The target is bacterial L-rhamnose mutarotase.

Target sequence: MVKTFAQALDLVDDPLRIAEYERHHREAWPEVIHGLRSIGIRDLRIWRTGTRLFMTLQVPDDFNPAHDYQSYAEDPRCRAWDELMRDYQRRVPSADPSDGGWWTPMTEIFNLEEQDQ

Starting minibinder sequence: SLSEEEREEAKKELLKEMRKEAKKVKKRREERIAEAVAAGLDEEEAAEDAEFIYQAKMKVLWQRHKEQLERINGGEEDELANMTFEEYLELVAR

Co-folded model of the target and the binder:
Amino acid sequence: MVKTFAQALDLVDDPLRIAEYERHHREAWPEVIHGLRSIGIRDLRIWRTGTRLFMTLQVPDDFNPAHDYQSYAEDPRCRAWDELMRDYQRRVPSADPSDGGWWTPMTEIFNLEEQDQ
Amino acid sequence: SLSEEEREEAKKELLKEMRKEAKKVKKRREERIAEAVAAGLDEEEAAEDAEFIYQAKMKVLWQRHKEQLERINGGEEDELANMTFEEYLELVAR
């Protein structure tokens, strides 16, 4: 069984930078792809509308973000990718400025599978 | 459309901006090395990691600046817009 997480992020309001950002993701570095798969991510999708990004992750039920992201973040190529991406990214307005993360986790407010019907 | 004089002035201003941006990327490389060494990473390893990031960012700038030069010329051929990455690095180091 898998769990789905959602996160939000914004892009700089510059059409040329947005196009570059999308191009980077069409040509994502093999090390990044391998790193994400190696920590158990089964699906990762990013959508955009205007300057808003929405990401979903599907992970195993026993996925532990505090532990499992550690090996991803220790890879210098994955850190380099994250640093390059930050040139394009802005935290969403609801982000806690004291939080070190860039993507803001979203609260799930409805899950049809959890309904008693 | 731009006159030839307007095109040459726009290229001159872009070249100035290209060098300014490249200088920032190079400065960040040095800062990144210092930060990694301060955090306990071996200096040679820190330099290798920082160089990889530097090359990646400079290639983004190279492509971006080539596209900007093409727009100034209205899509017409421009020798600067056809520069190799090595030629770009030399140009922005001047």
């Amino acid at each position: 069984m898998v769990k789905t997480f959602a996160q939000a992020l914004d892009l700089v309001d510059d059409p040329l930078r947005i196009a570059e950002y999308e191009r980077h993701h069409r040509e994502a570095w093999p090390e990044v792809i391998h790193g994400l798969r190696s920590i158990g991510i089964r699906d990762l999708r990013i959508w955009r509308t205007g300057t808003r990004l929405f990401m979903t992750l599907q992970v195993p039920d026993d996925f532990n973000p505090a532990h499992d992201y550690q090996s991803y973040a220790e890879d210098p190529r994955c850190r380099a990718w994250d640093e390059l991406m930050r040139d394009y990214q802005r935290r969403v307005p609801s982000a806690d400025p004291s939080d070190g993360g860039w993507w803001t986790p979203m609260t799930e407010i409805f899950n049809l599978e959890e309904q008693d019907q | 459309s731009l006159s030839e004089e307007e095109r040459e002035e726009a290229k001159k201003e872009l070249l100035k901006e290209m060098r300014k941006e490249a200088k920032k990327v190079k400065k960040r490389r040095e800062e990144r090395i210092a930060e990694a060494v301060a955090a306990g990473l071996d200096e040679e390893e820190a330099a290798e990691d920082a160089e990889f990031i530097y090359q990646a960012k400079m290639k983004v700038l190279w492509q971006r600046h080539k596209e900007q030069l093409e727009r100034i010329n209205g899509g017409e051929e421009d020798e600067l817009a056809n520069m190799t990455f090595e030629e770009y690095l030399e140009l922005v180091a001047r």

Every structure and binding outcome here comes from computation, and none has been measured.

Trial 1 makes the swaps E21R and E67G in the binder. The variant's predicted affinity seems lower than that of the starting design, our first reference. In helix 1, E21 only grazes the target's R17, and arginine there sets one positive charge beside another. In helix 2, glycine removes E67's salt bridge to the target's R23, while other contacts rearrange. Either swap could account for the drop, and neither is kept.

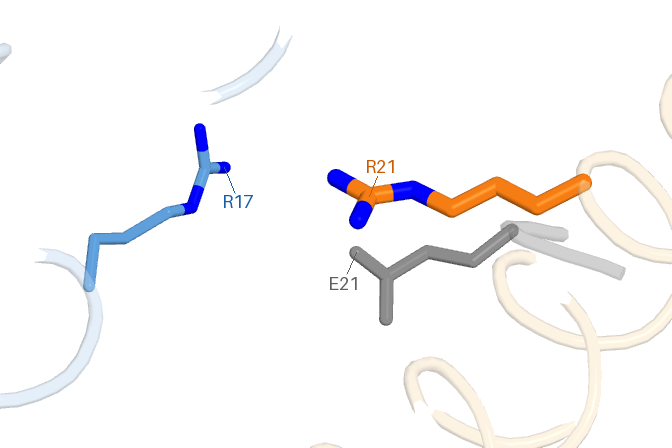
E21R beside the target's R17, with the old side chain in gray, the new one in orange and the target in blue. Here and below, any dashes link polar atoms that lie close in one sampled model; some don't hold up in repeat predictions, and the text doesn't count them.

Trial 2 pairs L41M with A56L. According to the prediction, they make the binder better at holding the target. Loop position 41 goes from no lasting contact to brushing the target's R79. In helix 2, position 56 rests against the target's W29 before and after, though the binder's F52 loses its contact with that ring. Leucine may cover the tryptophan better than alanine does, but the trial doesn't separate the swaps. Both enter the reference.

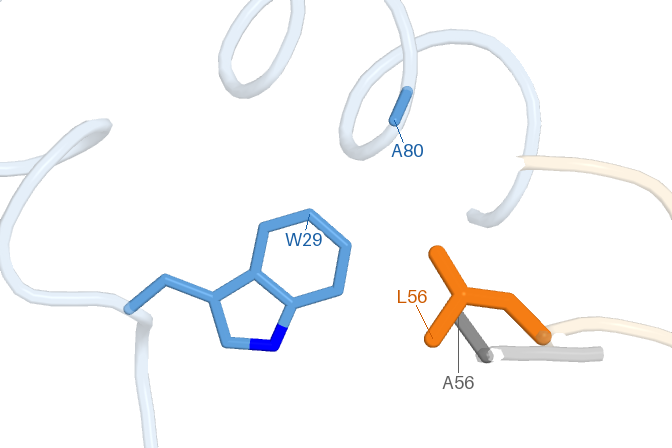
A56L with the target's W29 and A80.

Trial 3 is D49T, in helix 2. The variant's modelled affinity probably sinks below the reference. D49 forms a salt bridge with the target's R79, whereas neutral threonine finds no stable partner. That suggests the negative charge is useful here, and aspartate stays.

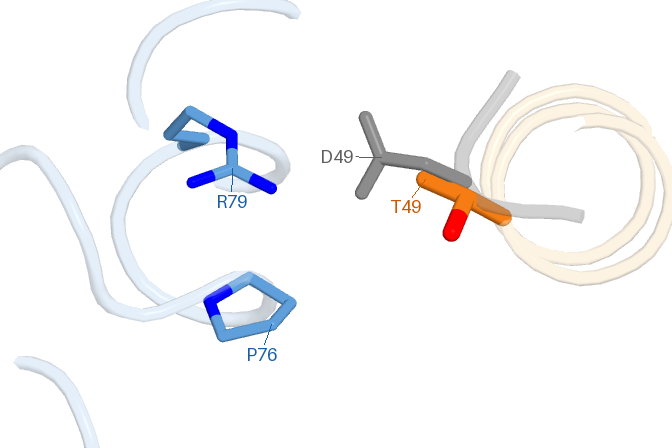
D49T with the target's P76 and R79.

Trial 4 combines D49E and L80D. I'd call this pair a predicted winner for binding the target. Glutamate keeps the bridge to the target's R79 with a longer side chain, which may give it an easier reach. The binder's loop position 80 makes no regular contact in either form. Elsewhere, the binder's E67 picks up a bridge to the target's R23 while nearing the like-charged E20. Neither swap can take sole credit, and both carry forward.

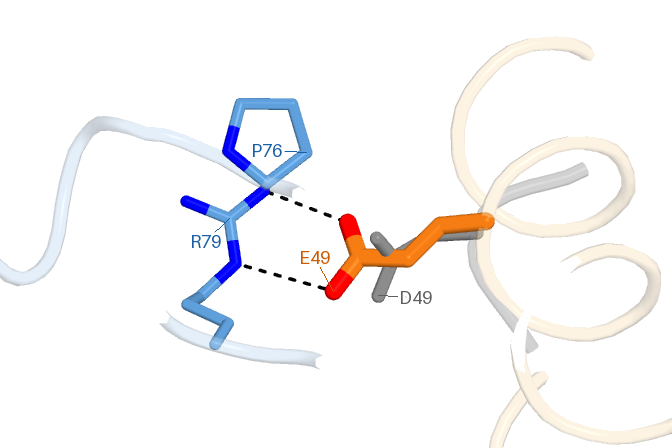
D49E with the target's P76 and R79.

Trial 5 tries R32E with E49P. The computed outcome is a greatly destabilized complex. In helix 1, R32 bridges to the target's E83, and glutamate replaces that attraction with acid pressed against acid. Proline at 49 gives up the bridge to the target's R79 and may also strain helix 2. Both are plausible causes, and the reference stands.

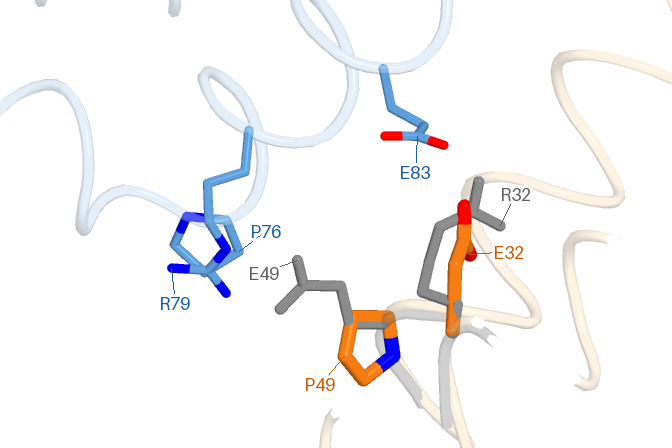
R32E and E49P with the target's P76, R79 and E83.

Trial 6 brings E49G and I53H into helix 2. Per the model, binding moves sharply downward from the reference. Beforehand, E49 pairs with the target's R79, and I53 lies against its A80 and E83. The variant can't be placed reliably on the target, so its contacts are unknown. Losing a charge while making a nonpolar packing residue more polar could explain the fall. Both swaps are dropped.

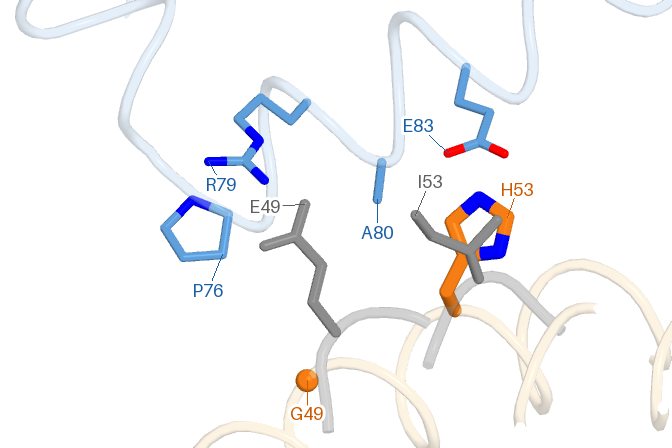
I53H and E49G with the target's P76, R79, A80 and E83.

Trial 7 tests E49K and L56V. Seemingly, the variant's predicted affinity is far lower than the reference's. Lysine can't pair with the target's R79 as E49 does, and only skims its P76. In the reference, L56 reaches the target's W29 and L84. The shorter valine keeps only W29, while the binder's V60 takes up contact with L84. Charge reversal and reduced bulk may both contribute, and neither swap stays.

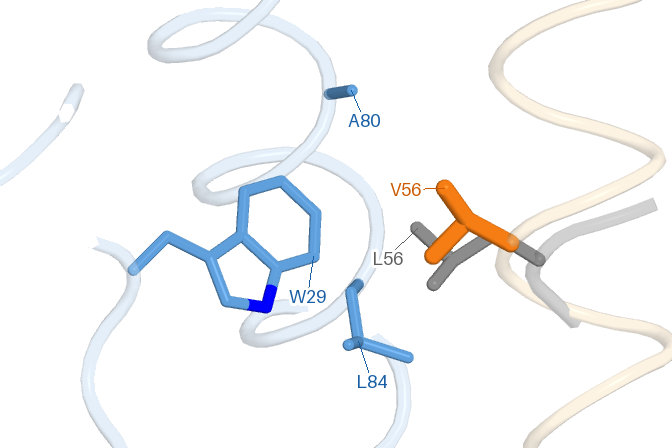
L56V with the target's W29, A80 and L84.

Trial 8 joins F52L with R64S, both in helix 2. According to the prediction, they make the binder much worse at holding the target. In the reference, F52 nestles among the target's W29, R77 and A80, and R64 bridges to its E20. No trustworthy arrangement emerges for the variant, so lost packing and a lost bridge are only candidate explanations. The reference is unchanged.

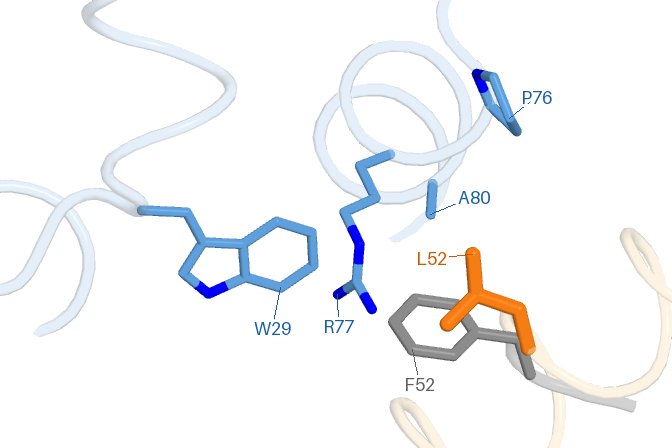
F52L with the target's W29, P76, R77 and A80.

Trial 9 is R64K alone. The variant's computed affinity probably sinks far below the reference. R64 bridges to the target's E20 despite lying near its positive R17, and with lysine the model finds no convincing way to seat the binder. Since the charge is the same, I infer that arginine's reach or its broad, hydrogen-bonding tip matters. That would also fit trial 8, where serine takes its place. R64 stays.

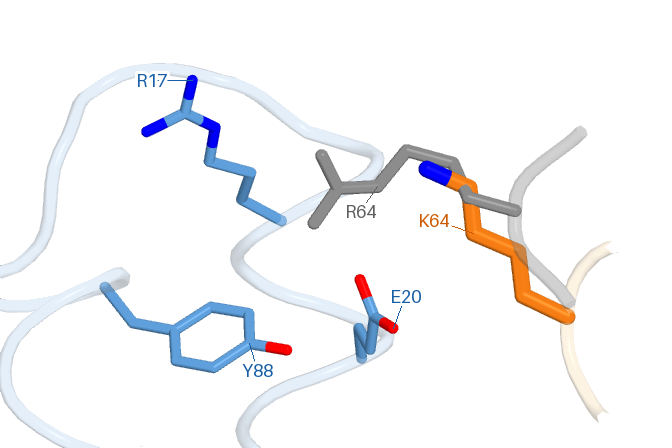
R64K with the target's R17, E20 and Y88.

Trial 10 makes the helix 2 swaps K57I and Q68R. I'd call the pair a loser for predicted binding. K57 lies along the target's L84 and bridges to its D87, while isoleucine only brushes E83 and L84. R68 keeps glutamine's contact with the target's L16 and adds a bridge to its D14. The binder's R64 gains a bridge to D87, but its L56 loses touch with L84. The new bridges apparently don't cover the losses, and both swaps are left behind.

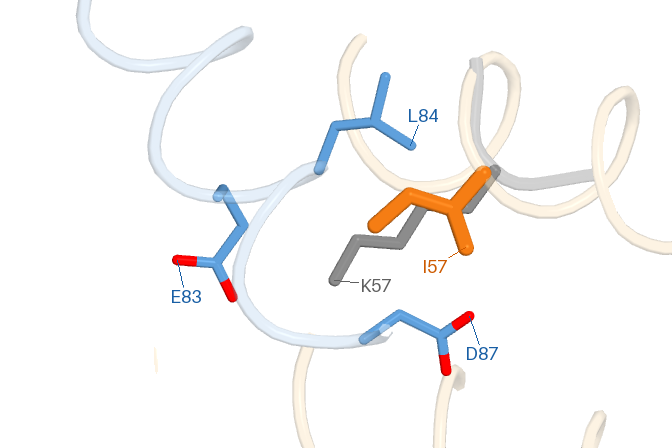
K57I with the target's E83, L84 and D87.

Trial 11 is R32L, in helix 1. The predicted outcome is a more stable complex. Arginine's salt bridge to the target's E83 gives way to leucine packing against the same residue. Glutamate has a nonpolar stretch below its charged tip, and covering it may be worth more than this bridge, especially as the binder's R28 and K57 both pair with E83 in the new structure. L32 joins the reference.

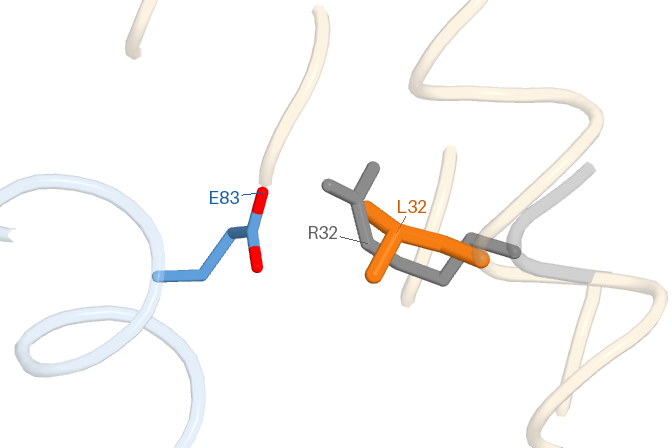
R32L with the target's E83.

Trial 12 combines E21L and Y88F. Per the model, binding moves neither clearly up nor down. In the reference, E21 bridges to the target's R17, and leucine lets that contact go. The binder's position 88, in helix 3, has no persistent target contact either way. The bridge looks dispensable, unless Y88F offsets its loss. The reference stays as it is.

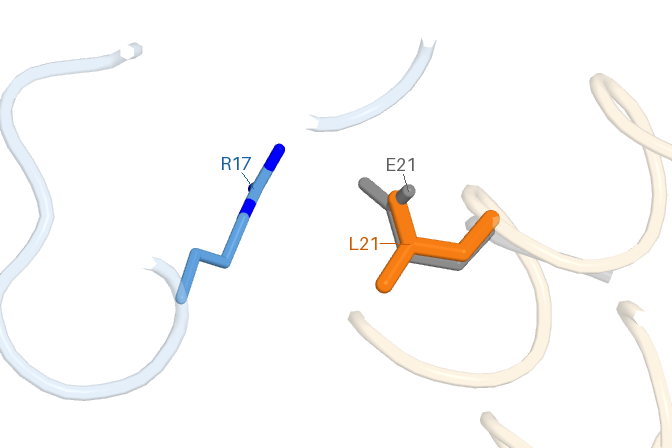
E21L with the target's R17.

Trial 13 pairs F52Y with I53W. The variant's expected affinity appears far lower than the reference's. Tyrosine keeps phenylalanine's contacts with the target's R77 and A80. Tryptophan keeps isoleucine's contact with the target's E83 but loses A80. The bridges from the binder's K57 to E83 and from its E21 to the target's R17 also vanish. Extra bulk may disturb a close fit, though neither swap is tested alone. Both are discarded.

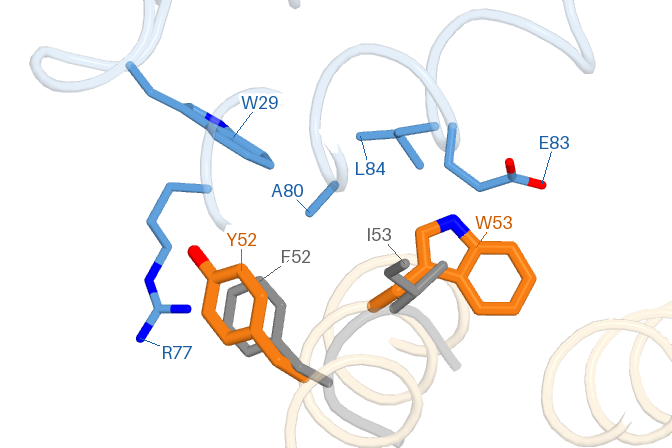
F52Y and I53W with the target's W29, R77, A80, E83 and L84.

Trial 14 is K57H. According to the prediction, it leaves the binder worse at holding the target. Histidine still touches the target's E83 and L84, but lacks lysine's salt bridges to E83 and D87. It is shorter and mostly uncharged, so this site seems to prefer a long, positive side chain, in line with the variant carrying K57I. Lysine remains.

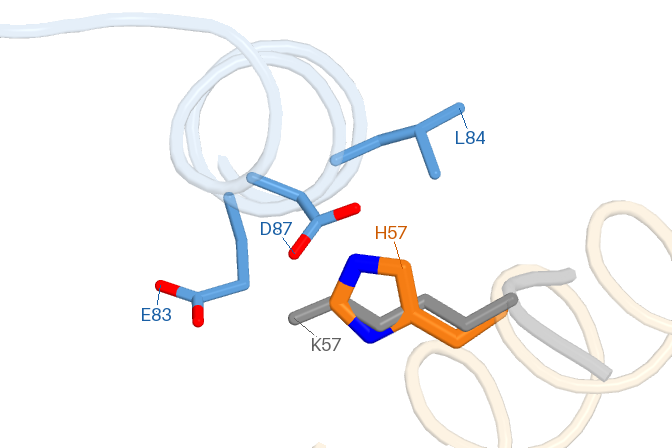
K57H with the target's E83, L84 and D87.

Trial 15 tries F52M and R71D, both in helix 2. The variant's predicted affinity probably stays about level with the reference. Methionine trades phenylalanine's contacts with the target's R77 and A80 for its P76, and position 71 gives up a faint touch on the target's L16. A flexible nonpolar chain can apparently stand in for the ring, at least in this pairing. Neither swap is adopted.

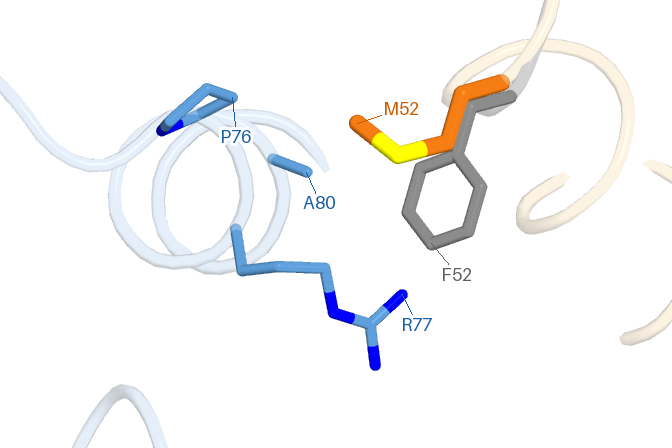
F52M with the target's P76, R77 and A80.

Trial 16 is R28D, in helix 1. The modelled outcome is a much less stable complex. R28 bridges to the target's E83, although it also sits near the target's positive R86. Aspartate loses that bridge and lies close to the target's D87, so attraction likely turns to repulsion along this acidic stretch. R28 is kept.

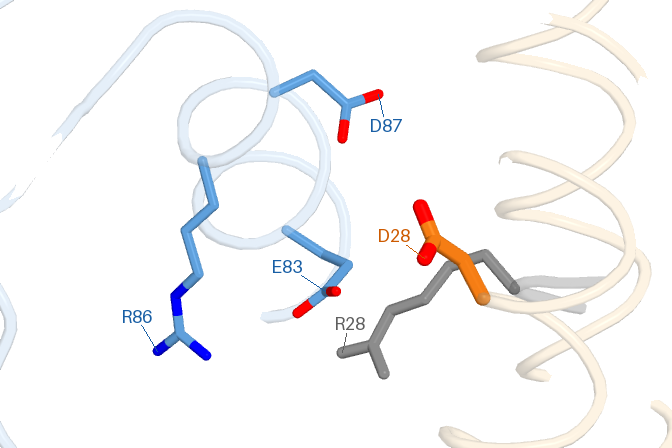
R28D with the target's E83, R86 and D87.

The best design overall is the reference set in trial 11, carrying R32L, L41M, D49E, A56L and L80D. It is predicted to bind far better than the start, and its interface is modelled with confidence.

Final sequence: SLSEEEREEAKKELLKEMRKEAKKVKKRREELIAEAVAAGMDEEEAAEEAEFIYQLKMKVLWQRHKEQLERINGGEEDEDANMTFEEYLELVAR

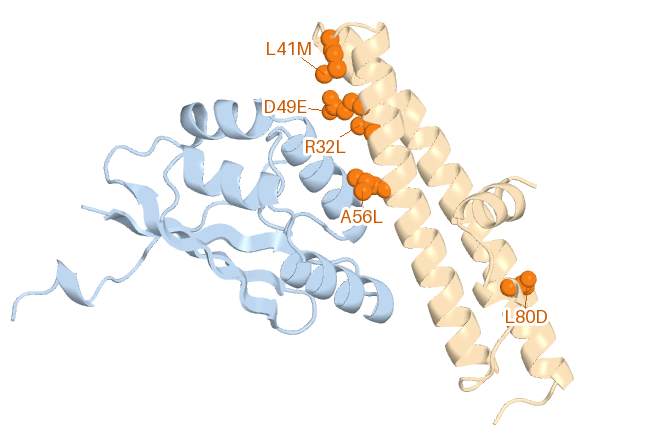
The whole final complex, with the target in pale blue, the binder in pale orange and the side chains that differ from the start as orange spheres.

For this target, the predictions favor a binder whose helix 2, helped by helix 1, offers nonpolar packing flanked by matching charges. They favor long, positive side chains at binder positions 28 and 57, facing the target's acidic E83 and D87 patch, and arginine specifically at 64, facing its E20. Position 49 does best with an acid opposite the target's R79. The binder's E67 pairs with the target's R23 and its Q68 rests on L16, though neither is tested alone, while its E21 bridge seems optional.

For packing, the predictions favor leucine at binder position 32 against the target's E83. On the evidence of paired swaps, they also favor leucine at 56 against the target's W29, isoleucine at 53 against its A80 and E83, and phenylalanine or methionine at 52. They argue against an acid at 28 and possibly 32, removing the charge at 49 or 57, even the mild change to lysine at 64, and enlarging 52 and 53 together.